# Design review: a minibinder against a Planctomycetia thiol:disulfide interchange protein

Target sequence: MVHLALAFLFAVTGNSNAPLTYEEAFAKADKEKKPLLILVGARWCASCQVMKRDTIEPMKESGELKDVVVTLIDKDERPELAQQLMKGETLPQVILFSRSGDGWKRLSLTGMQSKPRMVELLGRARVIPTRTLR

Starting binder sequence: MSEEEEEREFLRKFERLLRRYPDVTLQSLHLDDGVEIRIYGYDKNGDEYFIPYRVKNPEDYRRLRRRLLRRLRRRR

Modelled complex:
Amino acid sequence: MVHLALAFLFAVTGNSNAPLTYEEAFAKADKEKKPLLILVGARWCASCQVMKRDTIEPMKESGELKDVVVTLIDKDERPELAQQLMKGETLPQVILFSRSGDGWKRLSLTGMQSKPRMVELLGRARVIPTRTLR
Amino acid sequence: MSEEEEEREFLRKFERLLRRYPDVTLQSLHLDDGVEIRIYGYDKNGDEYFIPYRVKNPEDYRRLRRRLLRRLRRRR
């Protein structure tokens, strides 16, 4: 069995293709020492869907999110979790947890975000470590 | 078995946090597999910072929450 076949087995079983829950995503980010990117949205939120299709999915496909754990939270499916994570009621919300000392720092943006703005946000999570931008 | 050690480490981080930050709050996120307790506040730059601890057992959650709330009340 080659490495590609193992990757397909995980995708076929749905483990690697299934969206990570908040719980799974946070545990993975903590274990792998990676930032956690949370997108809070709703199915009726057109700008949420546009951002997923036009920004998030292309960034996944290009490898720009390979070092970031991503999770999506539907406000109507998990209202208590969304309420605890959101600041205000505006959708979409982009929330980034980055590791800092004994814990985590939170950065958040409200409303639809462009790819350059997302890249800037993710850069802030990685820029604080020792590898400098050149 | 290592759950007691993990809780003790969290409590040590909590005490360090109290010494460094003027105000902290307790938040409980109810999840499908337990509760995520957060002690959070704002650092000197106004950036939001938190220390999380995941508790699966409901009785442990209730005990730990009571302990943390009691400690926060004495912080004044």

Every structure and outcome here reflects how a computational model saw the interface, and none was measured in a laboratory.

## The third strand and its surroundings

The first candidate, F50L, was predicted to be very harmful relative to the starting design. On the binder's third strand, F50 lay against target F26, F97 and W104 and made a backbone hydrogen bond with W104. Leucine kept that bond but no longer reached F26, suggesting that this aromatic patch needed a large ring to span it.

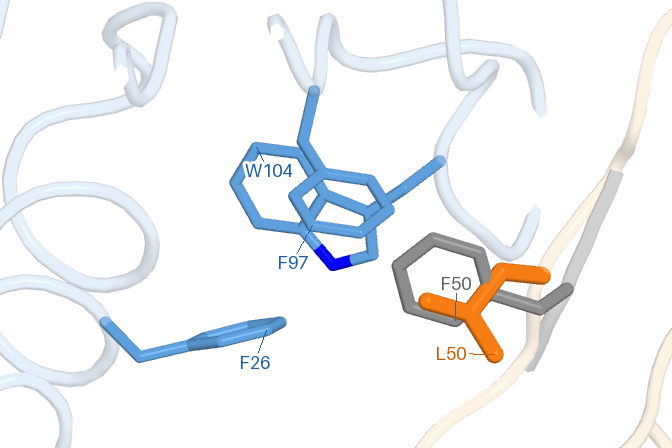
F50L is shown with the old side chain in gray, the new one in orange, and target F26, F97 and W104 in blue. In every panel, a dashed line is a polar contact in that particular model; the text goes by what most predictions agree on, which may be fewer bonds.

E36Q/Y49F was predicted to be beneficial and became the best design so far. On the second strand, Q36 kept the glutamate's hydrogen bond to target Y22 while shedding its charge. Without a hydroxyl, binder residue 49 gave up hydrogen bonds to the backbone of target D102 and G103 and shifted onto K105 and L133. Binder R20 also gained contact with target R134, and binder L29 with target L81. Neither change could be credited alone, and both were carried forward.

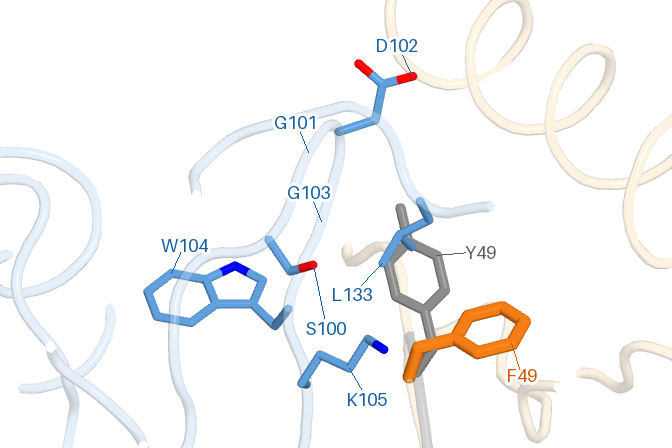
Y49F is shown beside the target's S100 to K105 stretch and L133.

Y21A/F49L was inferior by the score to that design. Alanine removed the binder loop's faint contact with target L133 and R134, while L49 held on to target K105 but lost L133. Reduced packing against the target's tail may have contributed, though the two changes were not separated.

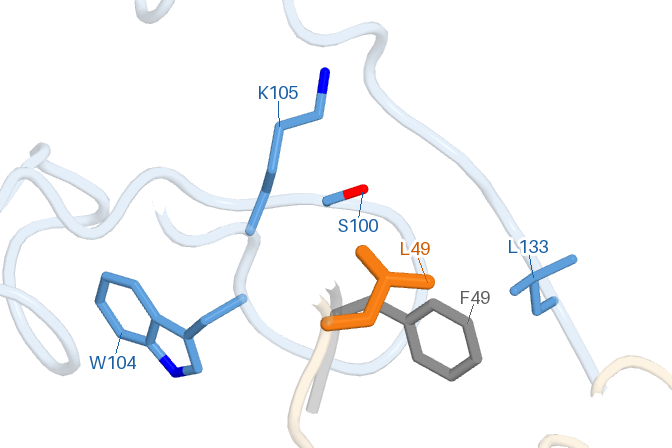
F49L is shown with target S100, W104, K105 and L133.

D47E was predicted to be neutral and was not kept. The longer acid gave this third-strand position, previously without a steady partner, a salt bridge to target K105, while binder R20 lost target R134. The added charge pair brought no evident net benefit.

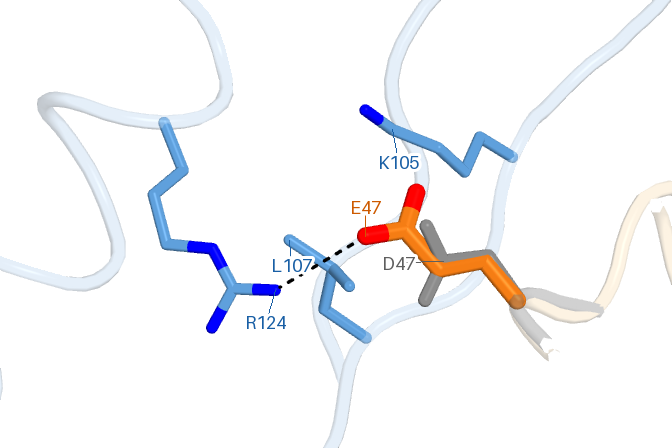
D47E is shown near target K105, L107 and R124.

## The first strand and the flanking loop and helix

L29Y/F49H was predicted to be strongly deleterious. On the first strand, L29 had nestled among target Y22, L81, Q84 and L85. Tyrosine added a hydrogen bond to the Q84 backbone but lost Y22 and L81, and histidine at binder position 49 lost target L133. Both changes put more polar groups where nonpolar ones had packed, so either could have been responsible.

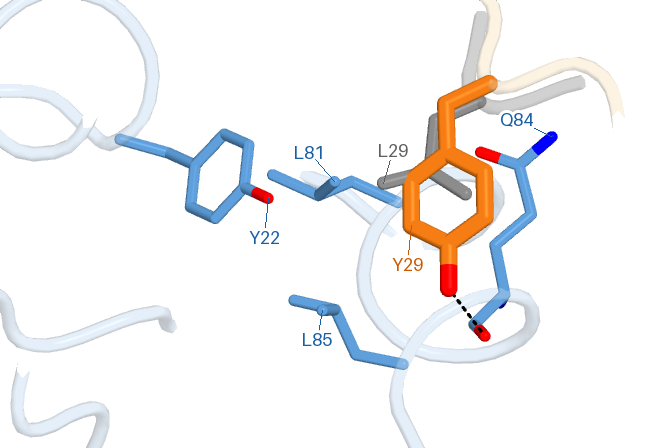
L29Y is shown among target Y22, L81, Q84 and L85.

The loop change D32Y was predicted to be harmless, but was not adopted. It replaced a salt bridge to target R78 with packing against the same residue, and removed a negative charge near target E23 while keeping the backbone hydrogen bond there. The lost attraction and relieved repulsion may have roughly cancelled.

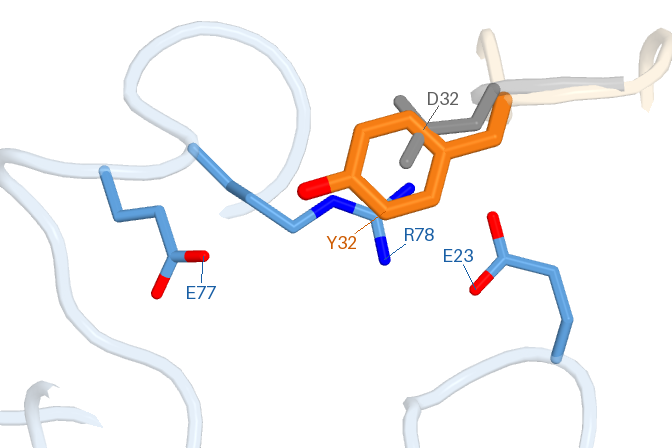
D32Y is shown with target E23, E77 and R78.

R20K, in the first helix, was level by the score with the best design so far, which stayed in place. Arginine had rested against target R134 and hydrogen-bonded to its backbone, whereas lysine found no lasting partner. That contact therefore appeared dispensable.

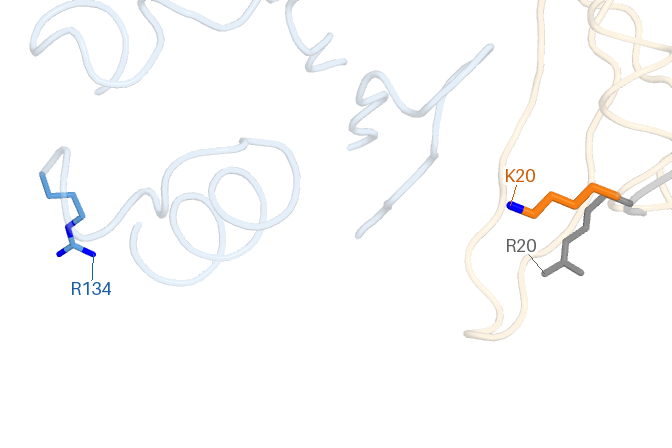
R20K is shown with target R134.

L29Q/I51L was predicted to be harmful. Glutamine retained target Q84 but lost Y22, L81 and L85, and on the third strand L51 only grazed target D102, where isoleucine had sat more closely. A polar amide in a largely nonpolar site was a plausible cause, although the pairing left this unproven.

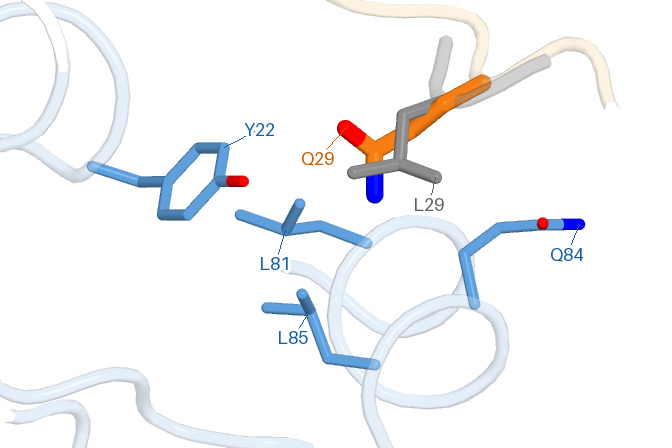
L29Q is shown alongside target Y22, L81, Q84 and L85.

L31K was far inferior by the score. This first-strand leucine had lain against target Y22 and E23. Lysine kept only E23, with no salt bridge, and binder L29 lost target L85. Despite the nearby acid, the site seemed to favor a nonpolar side chain.

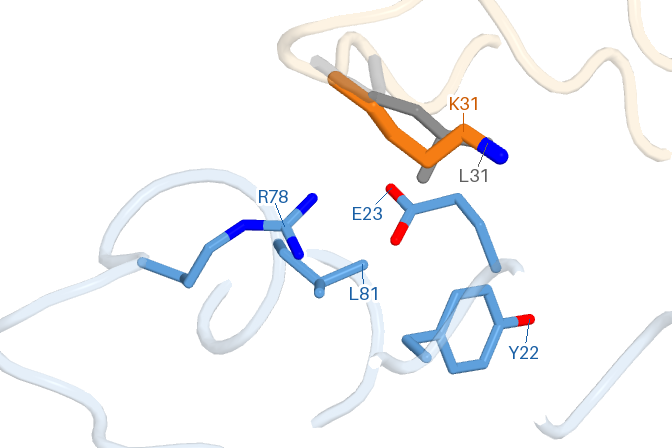
L31K is shown with target Y22, E23, R78 and L81.

L29A was predicted to be deleterious. Alanine still touched target Q84 but fell short of Y22, L81 and L85. As a lone change, it showed that the leucine mattered to the prediction, probably by filling the space among those helical residues.

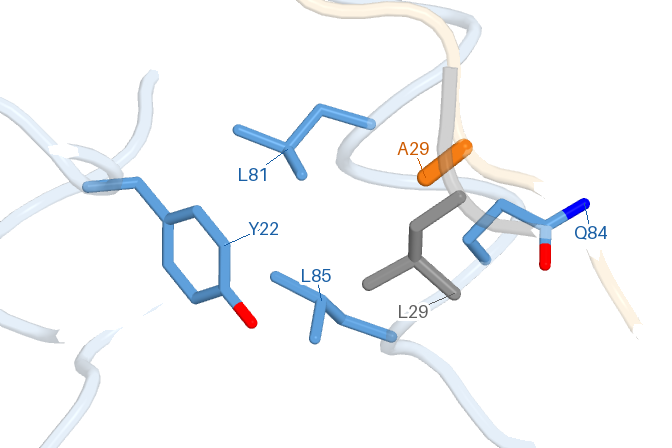
L29A is shown facing target Y22, L81, Q84 and L85.

## Across the face of the sheet

F49Y/F50E was inferior by the score to the best design so far. The restored tyrosine again hydrogen-bonded to the target backbone around D102. E50 kept its backbone pairing with target W104 and its contact with F97, but lost side-chain packing with F26 and W104. A charge on this aromatic patch was probably costly, though the reversion at position 49 may have shared the blame.

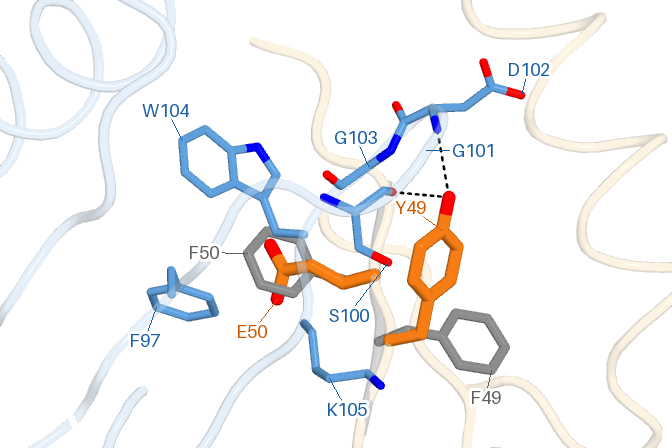
F49Y/F50E is shown with target F97 and the S100 to K105 stretch.

Q36H/E48Q was predicted to be neutral and was set aside. Histidine lost the hydrogen bond to target Y22 and the contact with F26. On the third strand, Q48 gave up a salt bridge to target K87 but preserved its packing and backbone pairing with R106. The lost side-chain interactions thus looked nonessential.

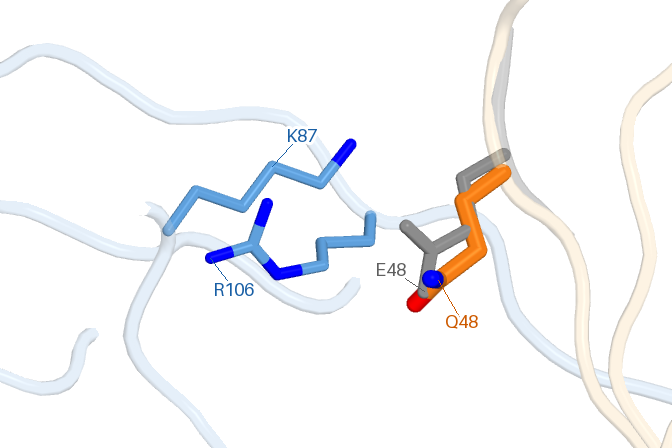
E48Q is shown with target K87 and R106.

L31H was predicted to be severely harmful. Histidine touched target Y22 and E23 just as leucine had, so the contacts did not explain the drop. Taken with L31K, it suggested a need for leucine's shape or nonpolar character.

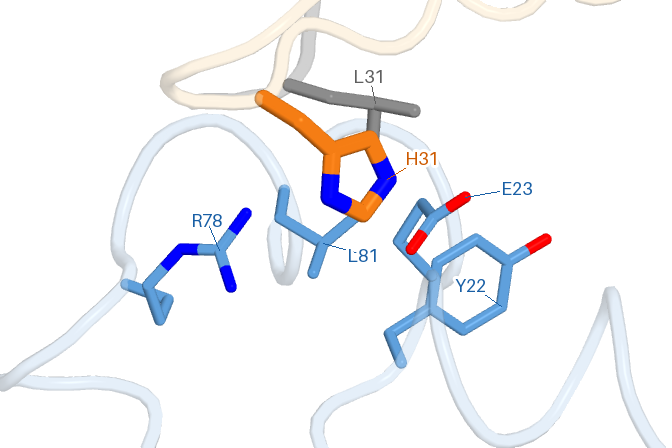
L31H is shown near target Y22, E23, R78 and L81.

Q36E/D43S, both on the second strand, was predicted to be harmless and was not retained. Glutamate only brushed target Y22 and F26, losing the hydrogen bond, and serine dropped the salt bridge to target K105. Tolerance of the original E36 hinted that Y49F had mattered more in the earlier gain, but the accompanying D43S prevented a clean comparison.

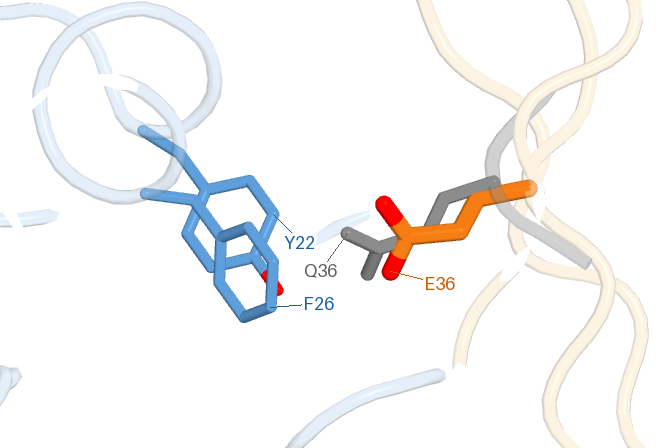
Q36E is shown beside target Y22 and F26.

By the score, D43L/F50A was greatly inferior. Leucine lost the salt bridge to target K105, and alanine lost all packing with target F26, F97 and W104, leaving just the backbone bond. Since that salt bridge had seemed expendable in the previous candidate, removal of the ring was the likelier cause.

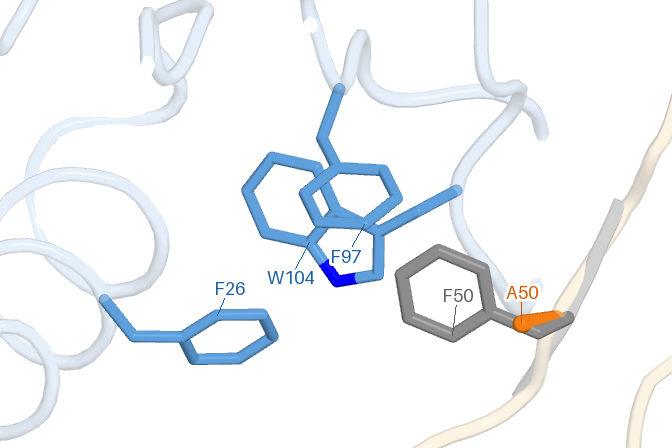
F50A is shown opposite target F26, F97 and W104.

R38M was predicted to be helpful and joined E36Q/Y49F in the best design so far. On the second strand, methionine kept arginine's contact with target F97 but not its hydrogen bond to Y22. Elsewhere, binder S28 gained a backbone hydrogen bond to target Q84, and binder F49 reached target S100. Binder L31 replaced L29 against target L81, and binder R20 lost target R134. An uncharged, flexible side chain probably suited the aromatic surroundings better than a charged one.

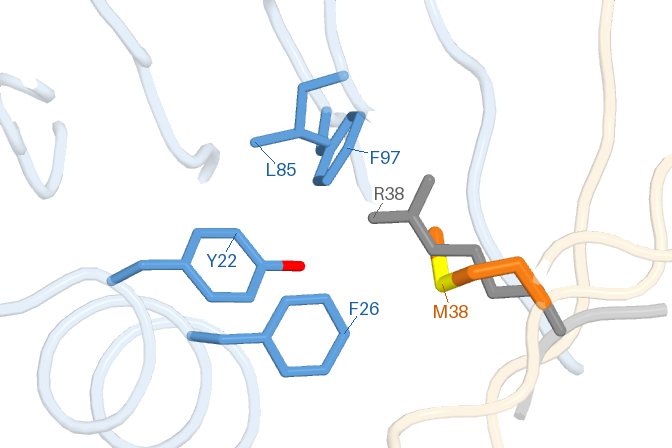
R38M is shown among target Y22, F26, L85 and F97.

## The first helix and the target's D102 loop

K13R was predicted to be neutral against the design carrying R38M and was not kept. Lysine had leaned on target D102 and hydrogen-bonded to its backbone, while arginine made only glancing contact. This helix contact appeared to contribute little.

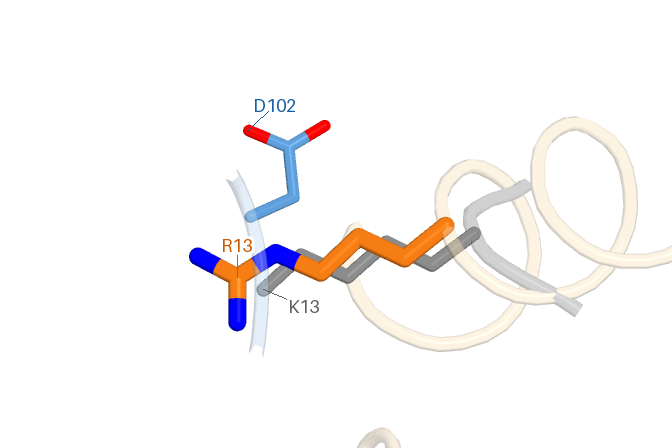
K13R is shown with target D102.

R16Q/R54L was neither superior nor inferior by the score and was also left out. Glutamine removed the helix's salt bridge to target D102, and leucine ended the third strand's marginal contact with target E23. Neither positive charge seemed necessary.

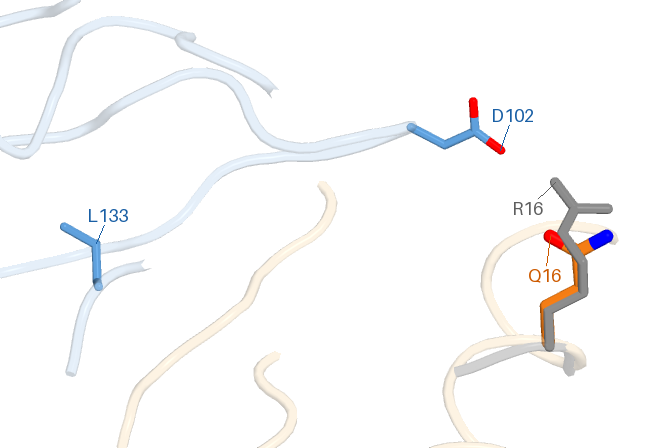
R16Q is shown near target D102 and L133.

## The interface as a whole

The best design overall carried E36Q/R38M/Y49F. It was superior by the score to the starting design, and its interface was predicted with confidence.

Final binder sequence: MSEEEEEREFLRKFERLLRRYPDVTLQSLHLDDGVQIMIYGYDKNGDEFFIPYRVKNPEDYRRLRRRLLRRLRRRR

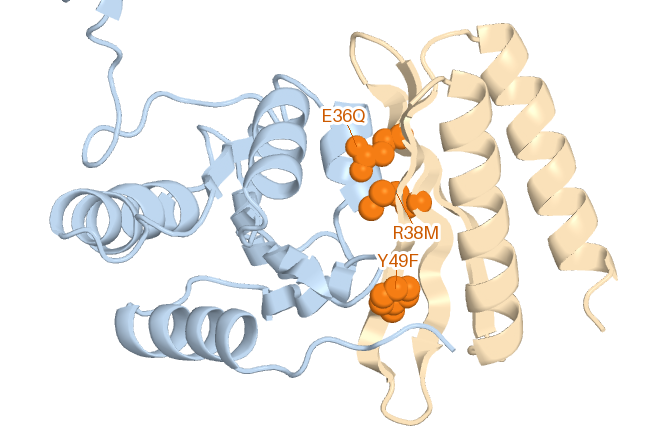
The final complex is shown with the target in pale blue, the binder in pale orange and the E36Q/R38M/Y49F side chains as orange spheres.

The predictions favored a binder whose third strand paired with the backbone of target W104 and R106, supported by well-fitted nonpolar side chains. Binder position 50 did best as phenylalanine, spanning target F26, F97 and W104. Binder positions 29 and 31 did best as leucines, together covering target Y22, L81 and L85. Methionine was preferred to arginine at binder position 38, beside target F97. Phenylalanine was favored at binder position 49, although it was only ever varied alongside other changes.

The predictions disfavored shrinking binder residue 29 or 50, and every candidate with a polar or charged group at 29, 31 or 50 fared worse. Candidates that added or removed salt bridges at binder positions 16, 32, 43, 47 and 48 changed little when those nonpolar residues were intact. The modelled interface thus favored preserving the nonpolar fit over adding charge pairs around it.